Engineer: The target is the DNA/RNA-binding protein Alba from Methanococcus maripaludis.

Target sequence: MDNIVYVGNKGVMNYVLAVITQFNSENAQEVIVKARGKAISRAVDVEEMVTKRFMPEVKIKEINLGTDHIQGEDGKSINVSTIEIILFK

Starting minibinder: SEEEELEKRLKEFYEEYKKKTPEQAATVAKYIIKYLRILLDKEELTDTEKEGMKDVINRLGVIGKLYGNKEVLEKYKELKKKLVERGIVKPNQ

Folding the sequences together gives this model.
């Protein structure tokens, strides 16, 4: 079962609702919120709305920070910050 | 145009919720209703809050229509009326 929500450029509520669905409809015990680059701020917003507003029983288990190396212009590598927020109930 | 963008977003929501079970969609609807009620009780709303409300009211309508859920449709009509009264959405969305 895939318990990962990848945060992109859609509105925060899209991802909040996805996380809520995993916990409530799929009976997941953990959901991982992943993002990179500019989406990291949005991932933190998602997490805060879930844990502080919609599902206060859900807590942060772990936050992992990292770097992805992606192909940029002309084949050059670009380094992009990443975040993985593990939520549990 | 604004109308073309709305049509595109509604189509995207329809495709999204066609892939979910009625139970998954009902859970989403429950949280959308809670979210909108909390924000509608506020006297001042930020632009970010207003944009979020536009997004989720359209999702609620799609869920209600897709599954023929009378309770969700009644809540959708009620909440949309309040959003129109507050100038957040247009009457024909």
């Amino acid at each position: 079962m895939d318990n990962i929500v990848y945060v992109g450029n859609k509105g925060v509520m899209n991802y909040v609702l996805a996380v809520i669905t995993q916990f409530n409809s799929e009976n997941a015990q953990e959901v991982i919120v992943k993002a990179r680059g500019k989406a990291i701020s949005r991932a933190v917003d998602v997490e805060e709305m879930v844990t502080k507003r919609f599902m206060p029983e859900v807590k942060i288990k772990e936050i992992n920070l990292g770097t992805d190396h992606i192909q940029g212009e002309d084949g050059k590598s670009i380094n992009v910050s990443t975040i993985e927020i593990i939520l549990f109930k | 145009s604004e109308e073309e963008e709305l049509e595109k977003r509604l189509k995207e929501f329809y495709e999204e919720y066609k892939k979910k079970t009625p139970e998954q969609a009902a859970t989403v609807a429950k949280y959308i209703i809670k979210y909108l009620r909390i924000l509608l009780d506020k006297e001042e709303l930020t632009d970010t809050e207003k944009e979020g409300m536009k997004d989720v009211i359209n999702r609620l309508g799609v869920i209600g229509k897709l599954y023929g859920n009378k309770e969700v449709l009644e809540k959708y009509k009620e909440l949309k009326k309040k959003l129109v009264e507050r100038g957040i959405v247009k009457p024909n969305q």

Analyst: Every structure and outcome here is computed, not measured.

Engineer: The first step is V28I, in helix 2 of a binder that starts without a reliable pose. Does it help, hurt or change nothing?

Analyst: It is predicted to help and becomes the working design. Ile28 grazes the target's Leu17 and Thr21, so a little extra reach may matter.

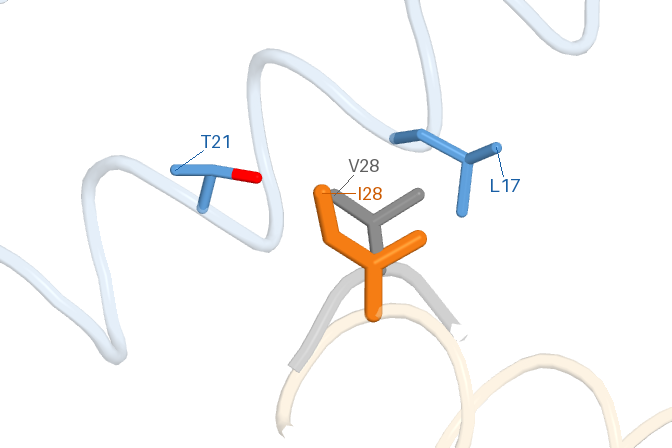
V28I, with the old side chain gray, the new one orange, and target Leu17 and Thr21 blue. Dashes in these pictures mark polar contacts in a single prediction; a bond that most other predictions lack is treated as absent in the text.

Engineer: Binder Tyr35 rests on target Met49 and Phe54, while Arg37 and Tyr67 make no lasting contact. Would Y35L, R37E and Y67F together lose grip?

Analyst: Yes, the predicted grip loosens, with no dependable pose. Losing the ring's packing may contribute, but no edit is isolated.

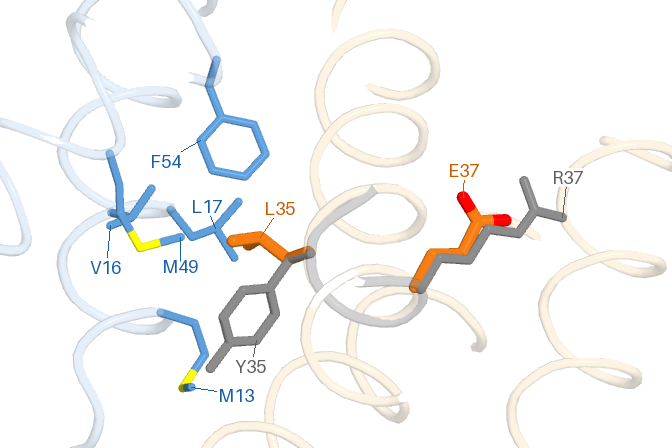
Y35L and R37E near target Met49 and Phe54, with the old binder laid onto the new pose.

Engineer: Binder Ile32 sits against target Leu17. Is I32M worse at binding than the working design?

Analyst: No, they're comparable in prediction, so Ile32 stays. Methionine also meets Leu17, but the pose shifts, and binder Tyr35 trades target Met49 and Phe54 for Asn14 and Leu17. Gains and losses may cancel.

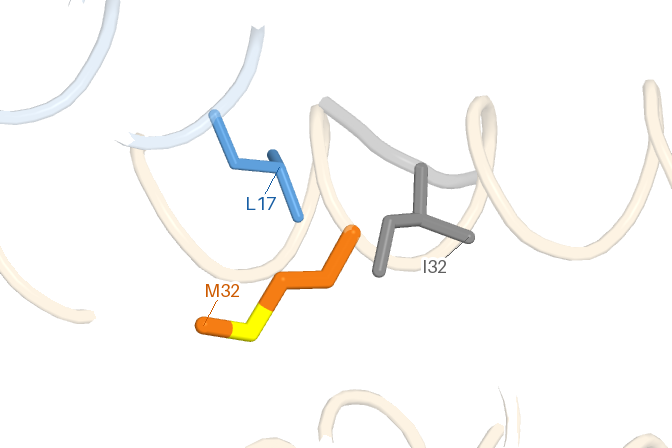
I32M beside target Leu17.

Engineer: Binder Arg9 has no steady partner, Ile28 grazes target Leu17 and Thr21, and binder Arg59 hydrogen-bonds to target Asn14. How do you rate R9L with I28L and R59Q?

Analyst: They hurt predicted binding, and the pose becomes uncertain. The shorter glutamine might miss Asn14, though the blame can't be assigned.

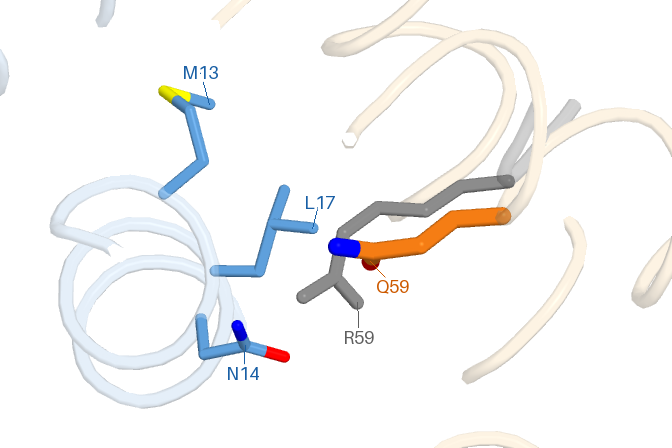
R59Q near target Met13, Asn14 and Leu17.

Engineer: Binder Tyr31 lies against target Ile20, Asn24, Phe54 and Met55, hydrogen-bonding to Asn24. Binder Lys34 brushes Phe54, and Asn58 has no stable contact. Would Y31A with K34P and N58R lose grip?

Analyst: Yes, the modelled grip loosens and no clear pose emerges. Alanine removes a well-packed ring, and proline may distort helix 2.

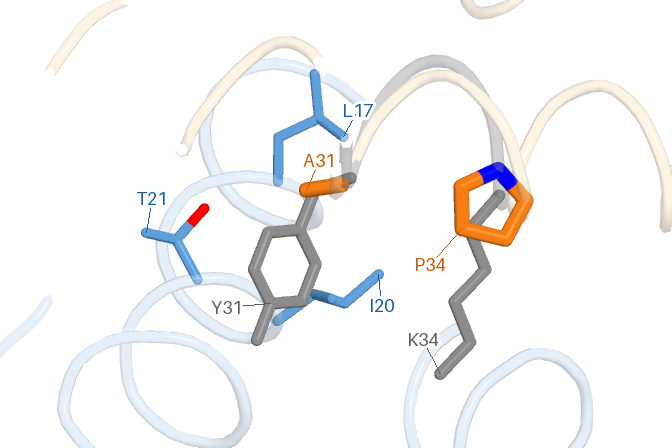
Y31A and K34P near target Leu17, Ile20 and Thr21, with the old binder laid onto the new pose.

Engineer: Gln24, in binder helix 2, just reaches target Ser25. Does Q24Y bind worse?

Analyst: Yes, it is predicted to, with no settled pose. That faint contact doesn't explain the loss.

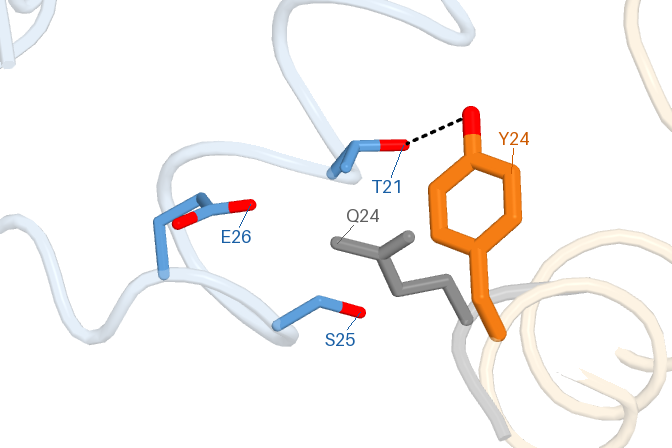
Q24Y near target Thr21, Ser25 and Glu26.

Engineer: Gly52, in binder helix 3, skims target Met13. Is G52D helpful, harmful or neutral?

Analyst: Helpful in prediction, and it joins the working design. Asp52 presses against Met13. It probably fills empty space, and replacing glycine may steady the helix.

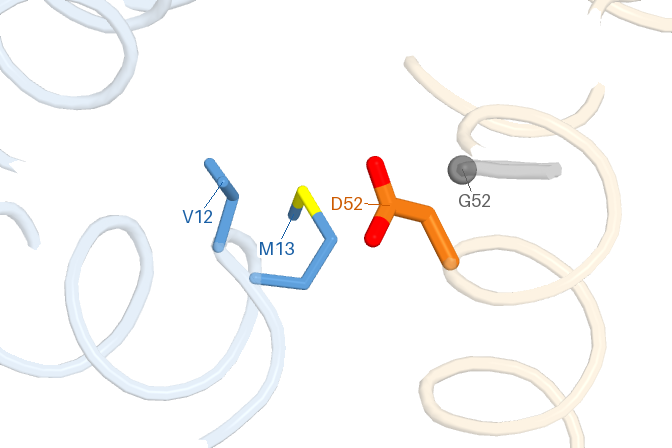
G52D beside target Val12 and Met13.

Engineer: The binder's loop residue Lys20 grazes target Thr21, its Tyr31 covers the patch around target Ile20, and its Leu39 has no steady contact. Would K20T with Y31H and L39Q lose grip?

Analyst: Yes, the expected grip loosens greatly, leaving no reliable pose. The smaller, more polar histidine may cover that patch poorly, but the other edits could contribute.

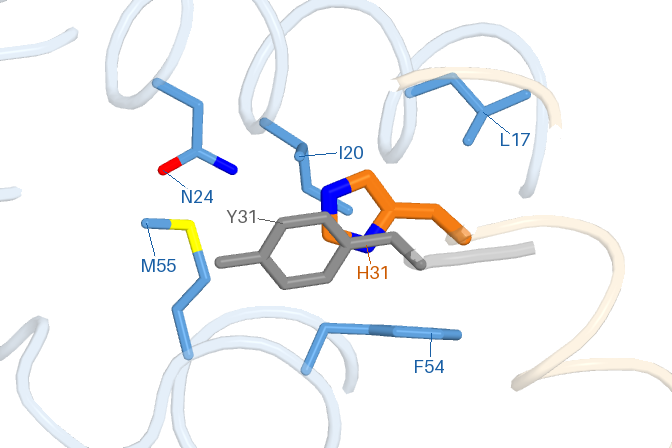
Y31H near target Ile20, Asn24, Phe54 and Met55.

Engineer: Next come R9T, K34I and Y35A. Arg9, in binder helix 1, has no partner, and Lys34 brushes target Arg53 and Phe54. Binder Tyr35 meets target Met13, Met49 and Phe54. Is this variant worse?

Analyst: No, it's predicted to be far better, and all three edits carry forward. Ile34 and Ala35 settle on Phe54, Ala35 also meets Met13, and Thr9 has no steady contact. Binder Ile38 gains Met13 and Phe54, though Arg59 loses its hydrogen bond. Less bulk at 35 may let the greasy neighbours close in, but the credit belongs to the set.

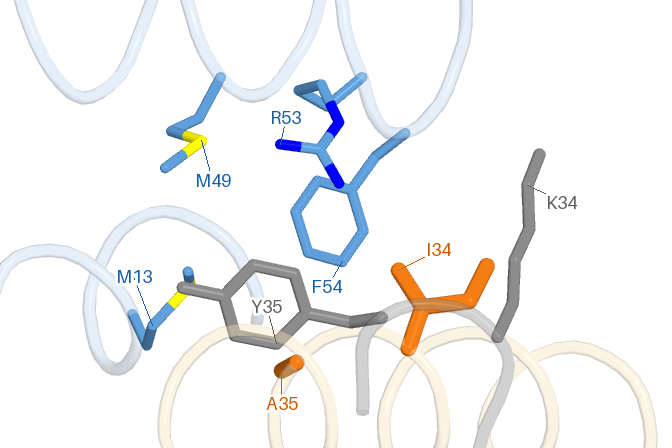
Y35A and K34I with target Met13, Met49, Arg53 and Phe54.

Engineer: With binder Ala35 against target Met13 and Phe54, how do you rate A35L?

Analyst: It probably hurts predicted binding. Leucine keeps those partners, but binder Ile38 loses Met13, perhaps held off by the added bulk.

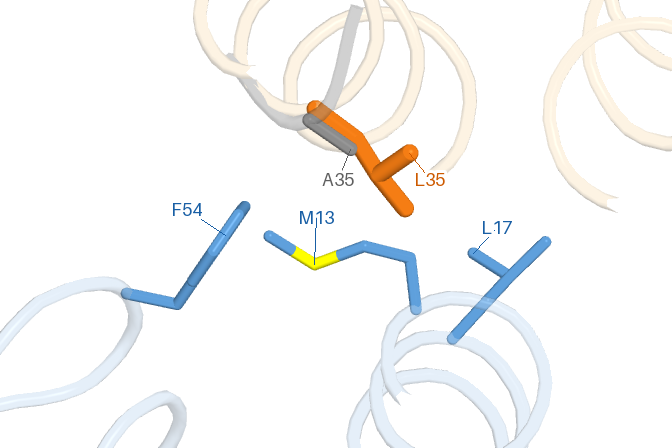
A35L with target Met13, Leu17 and Phe54.

Engineer: Binder Tyr31 now rests on target Ile20, Phe54 and Met55. Would Y31K lose grip?

Analyst: Yes, the computed grip loosens sharply, with no trustworthy pose. A flexible, charged chain likely suits this hydrophobic patch badly.

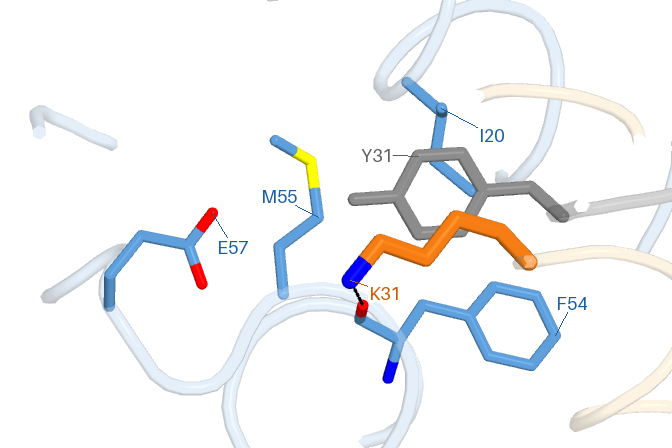
Y31K near target Ile20, Phe54, Met55 and Glu57.

Engineer: Ile38, in binder helix 2, contacts target Met13, Arg53 and Phe54. Is I38F worse?

Analyst: Yes, worse in prediction. The ring trades Phe54 for target Met49, and binder Gln24 loses a hydrogen bond to target Asn24's backbone. Isoleucine may fit Phe54 better.

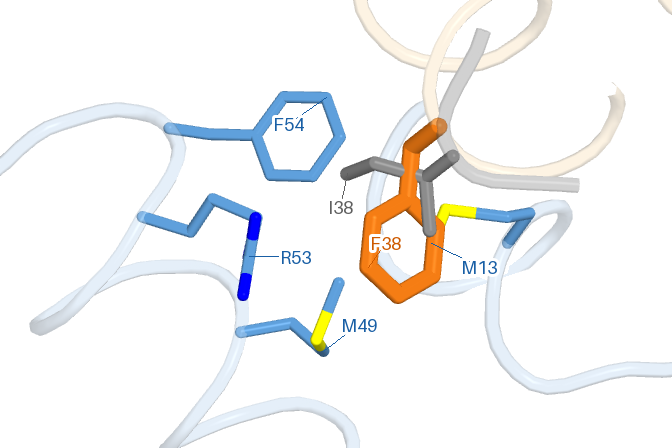
I38F among target Met13, Met49, Arg53 and Phe54.

Engineer: Does I38Y, replacing the same isoleucine, help, hurt or do neither?

Analyst: It is expected to hurt. Tyrosine also swaps target Phe54 for Met49, and a new contact between binder Val56 and target Leu17 apparently doesn't compensate.

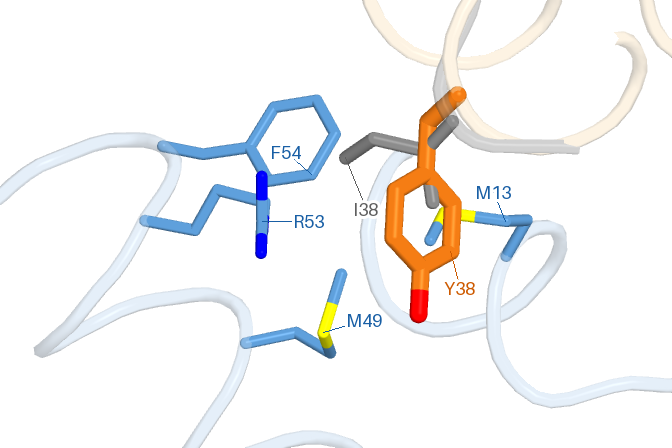
I38Y among target Met13, Met49, Arg53 and Phe54.

Engineer: Y31W enlarges the binder's ring on target Ile20, Phe54 and Met55. Would it lose grip?

Analyst: Yes, the predicted loss is large, and the pose is unresolved. Being aromatic seems insufficient, and tryptophan may be too big.

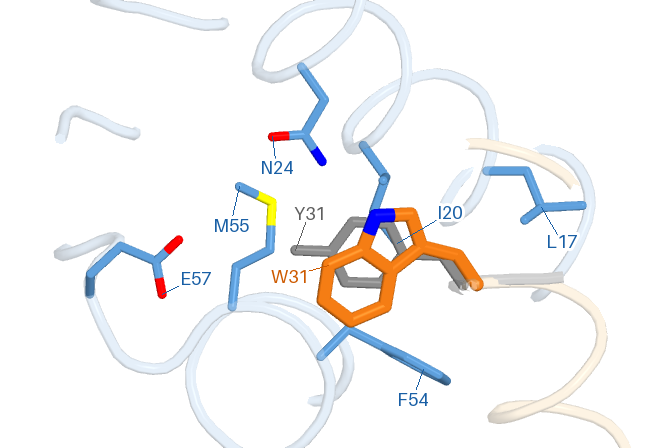
Y31W near target Ile20, Asn24, Phe54 and Met55.

Engineer: Leu39, in binder helix 2, now leans on target Met13. Is L39E worse?

Analyst: Yes, far worse as modelled. Glutamate still touches Met13, but binder Asp52 loses its hold on target Met13 and Asn14. The acidic side chains may repel each other, outweighing new hydrogen bonds from binder Lys20.

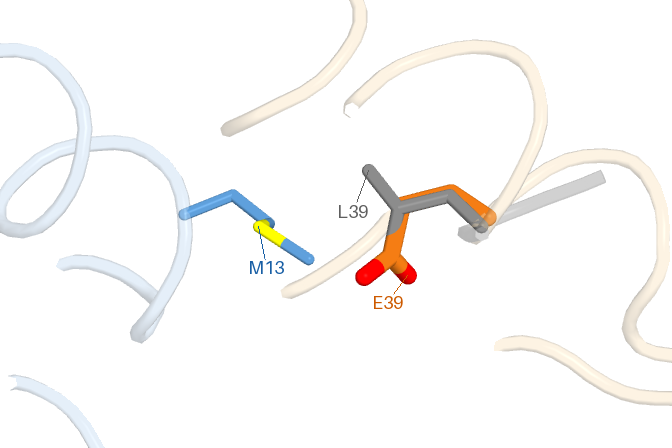
L39E beside target Met13.

Engineer: Binder Lys20 grazes target Thr21, while binder Ala35 and Ile38 share target Met13 and Phe54. How do you rate K20Y with A35L and I38Y?

Analyst: Neutral in prediction, so none is kept. Tyr20 lies against target Ser25 and Glu26, hydrogen-bonding to the latter. Leu35 adds target Leu17 and Tyr38 adds Met49, but binder Tyr31 loses target Phe54 and Met55. Tyr20 may offset edits that look unfavorable alone.

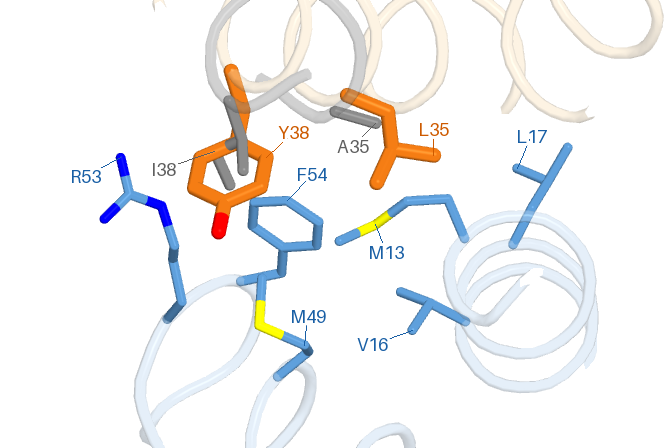
I38Y and A35L with target Met13, Leu17, Met49 and Phe54.

Engineer: The binder's Lys20 skims target Thr21, its Gln24 hydrogen-bonds to target Asn24, and its Tyr31 covers the hydrophobic patch. Would K20D with Q24Y and Y31S lose grip?

Analyst: Yes, the modelled grip is far looser. The pose shifts, and binder Ile34 and Ile38 leave target Phe54. Ser31 keeps target Ile20 and hydrogen-bonds to Thr21, while binder Tyr24 makes only glancing contact and Asp20 nothing steady. Losing the ring at 31 is a plausible cause, though not isolated.

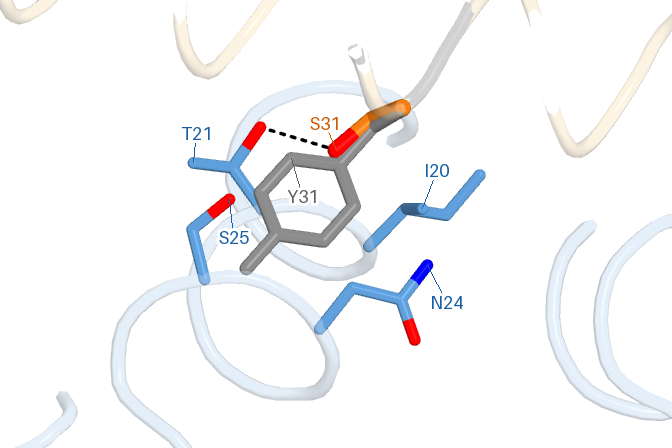
Y31S near target Ile20, Thr21, Asn24 and Ser25, with the old binder laid onto the new pose.

Engineer: Thr48, in binder helix 3, brushes target Asn9 and Gly11. Is T48D worse?

Analyst: No, predicted binding is comparable, and Thr48 stays. Asp48 forms a salt bridge with target Arg42, but binder Gln24 loses a hydrogen bond and Asp52 its packing against target Asn14, possibly an even trade.

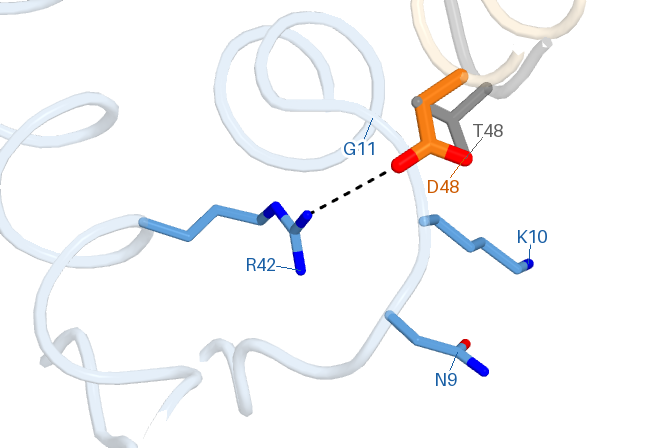
T48D with target Asn9, Lys10, Gly11 and Arg42.

Engineer: Which design is best overall?

Analyst: The one carrying R9T, V28I, K34I, Y35A and G52D. It is predicted to bind far better than the start, with moderate confidence in its interface.

Its sequence: SEEEELEKTLKEFYEEYKKKTPEQAATIAKYIIIALRILLDKEELTDTEKEDMKDVINRLGVIGKLYGNKEVLEKYKELKKKLVERGIVKPNQ

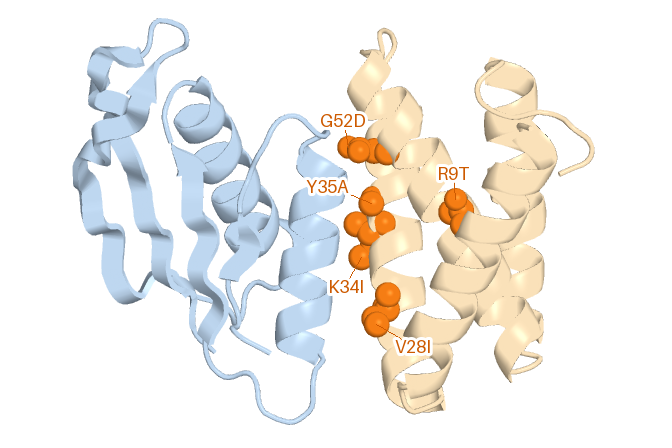
The final complex, with the target pale blue, the binder pale orange, and side chains that differ from the start as orange spheres.

Engineer: What does this target want from a binder?

Analyst: The predictions favor a closely fitted hydrophobic face on binder helix 2. Tyrosine at 31 covers target Ile20, Phe54 and Met55. Isoleucines at 34 and 38, a small alanine at 35 and leucine at 39 cover target Phe54 and Met13 between them. Position 32 takes isoleucine or methionine against target Leu17.

At one edge, binder Gln24 hydrogen-bonds to target Asn24, with binder Thr27 and Ile28 packed alongside. At the other, binder Asp52 bonds to the backbone of target Gly11 and Met13.

The predictions disfavor replacing Tyr31, even with tryptophan, and placing glutamate at 39. As lone edits, tyrosine at 24, phenylalanine or tyrosine at 38, and probably leucine at 35 are also best avoided.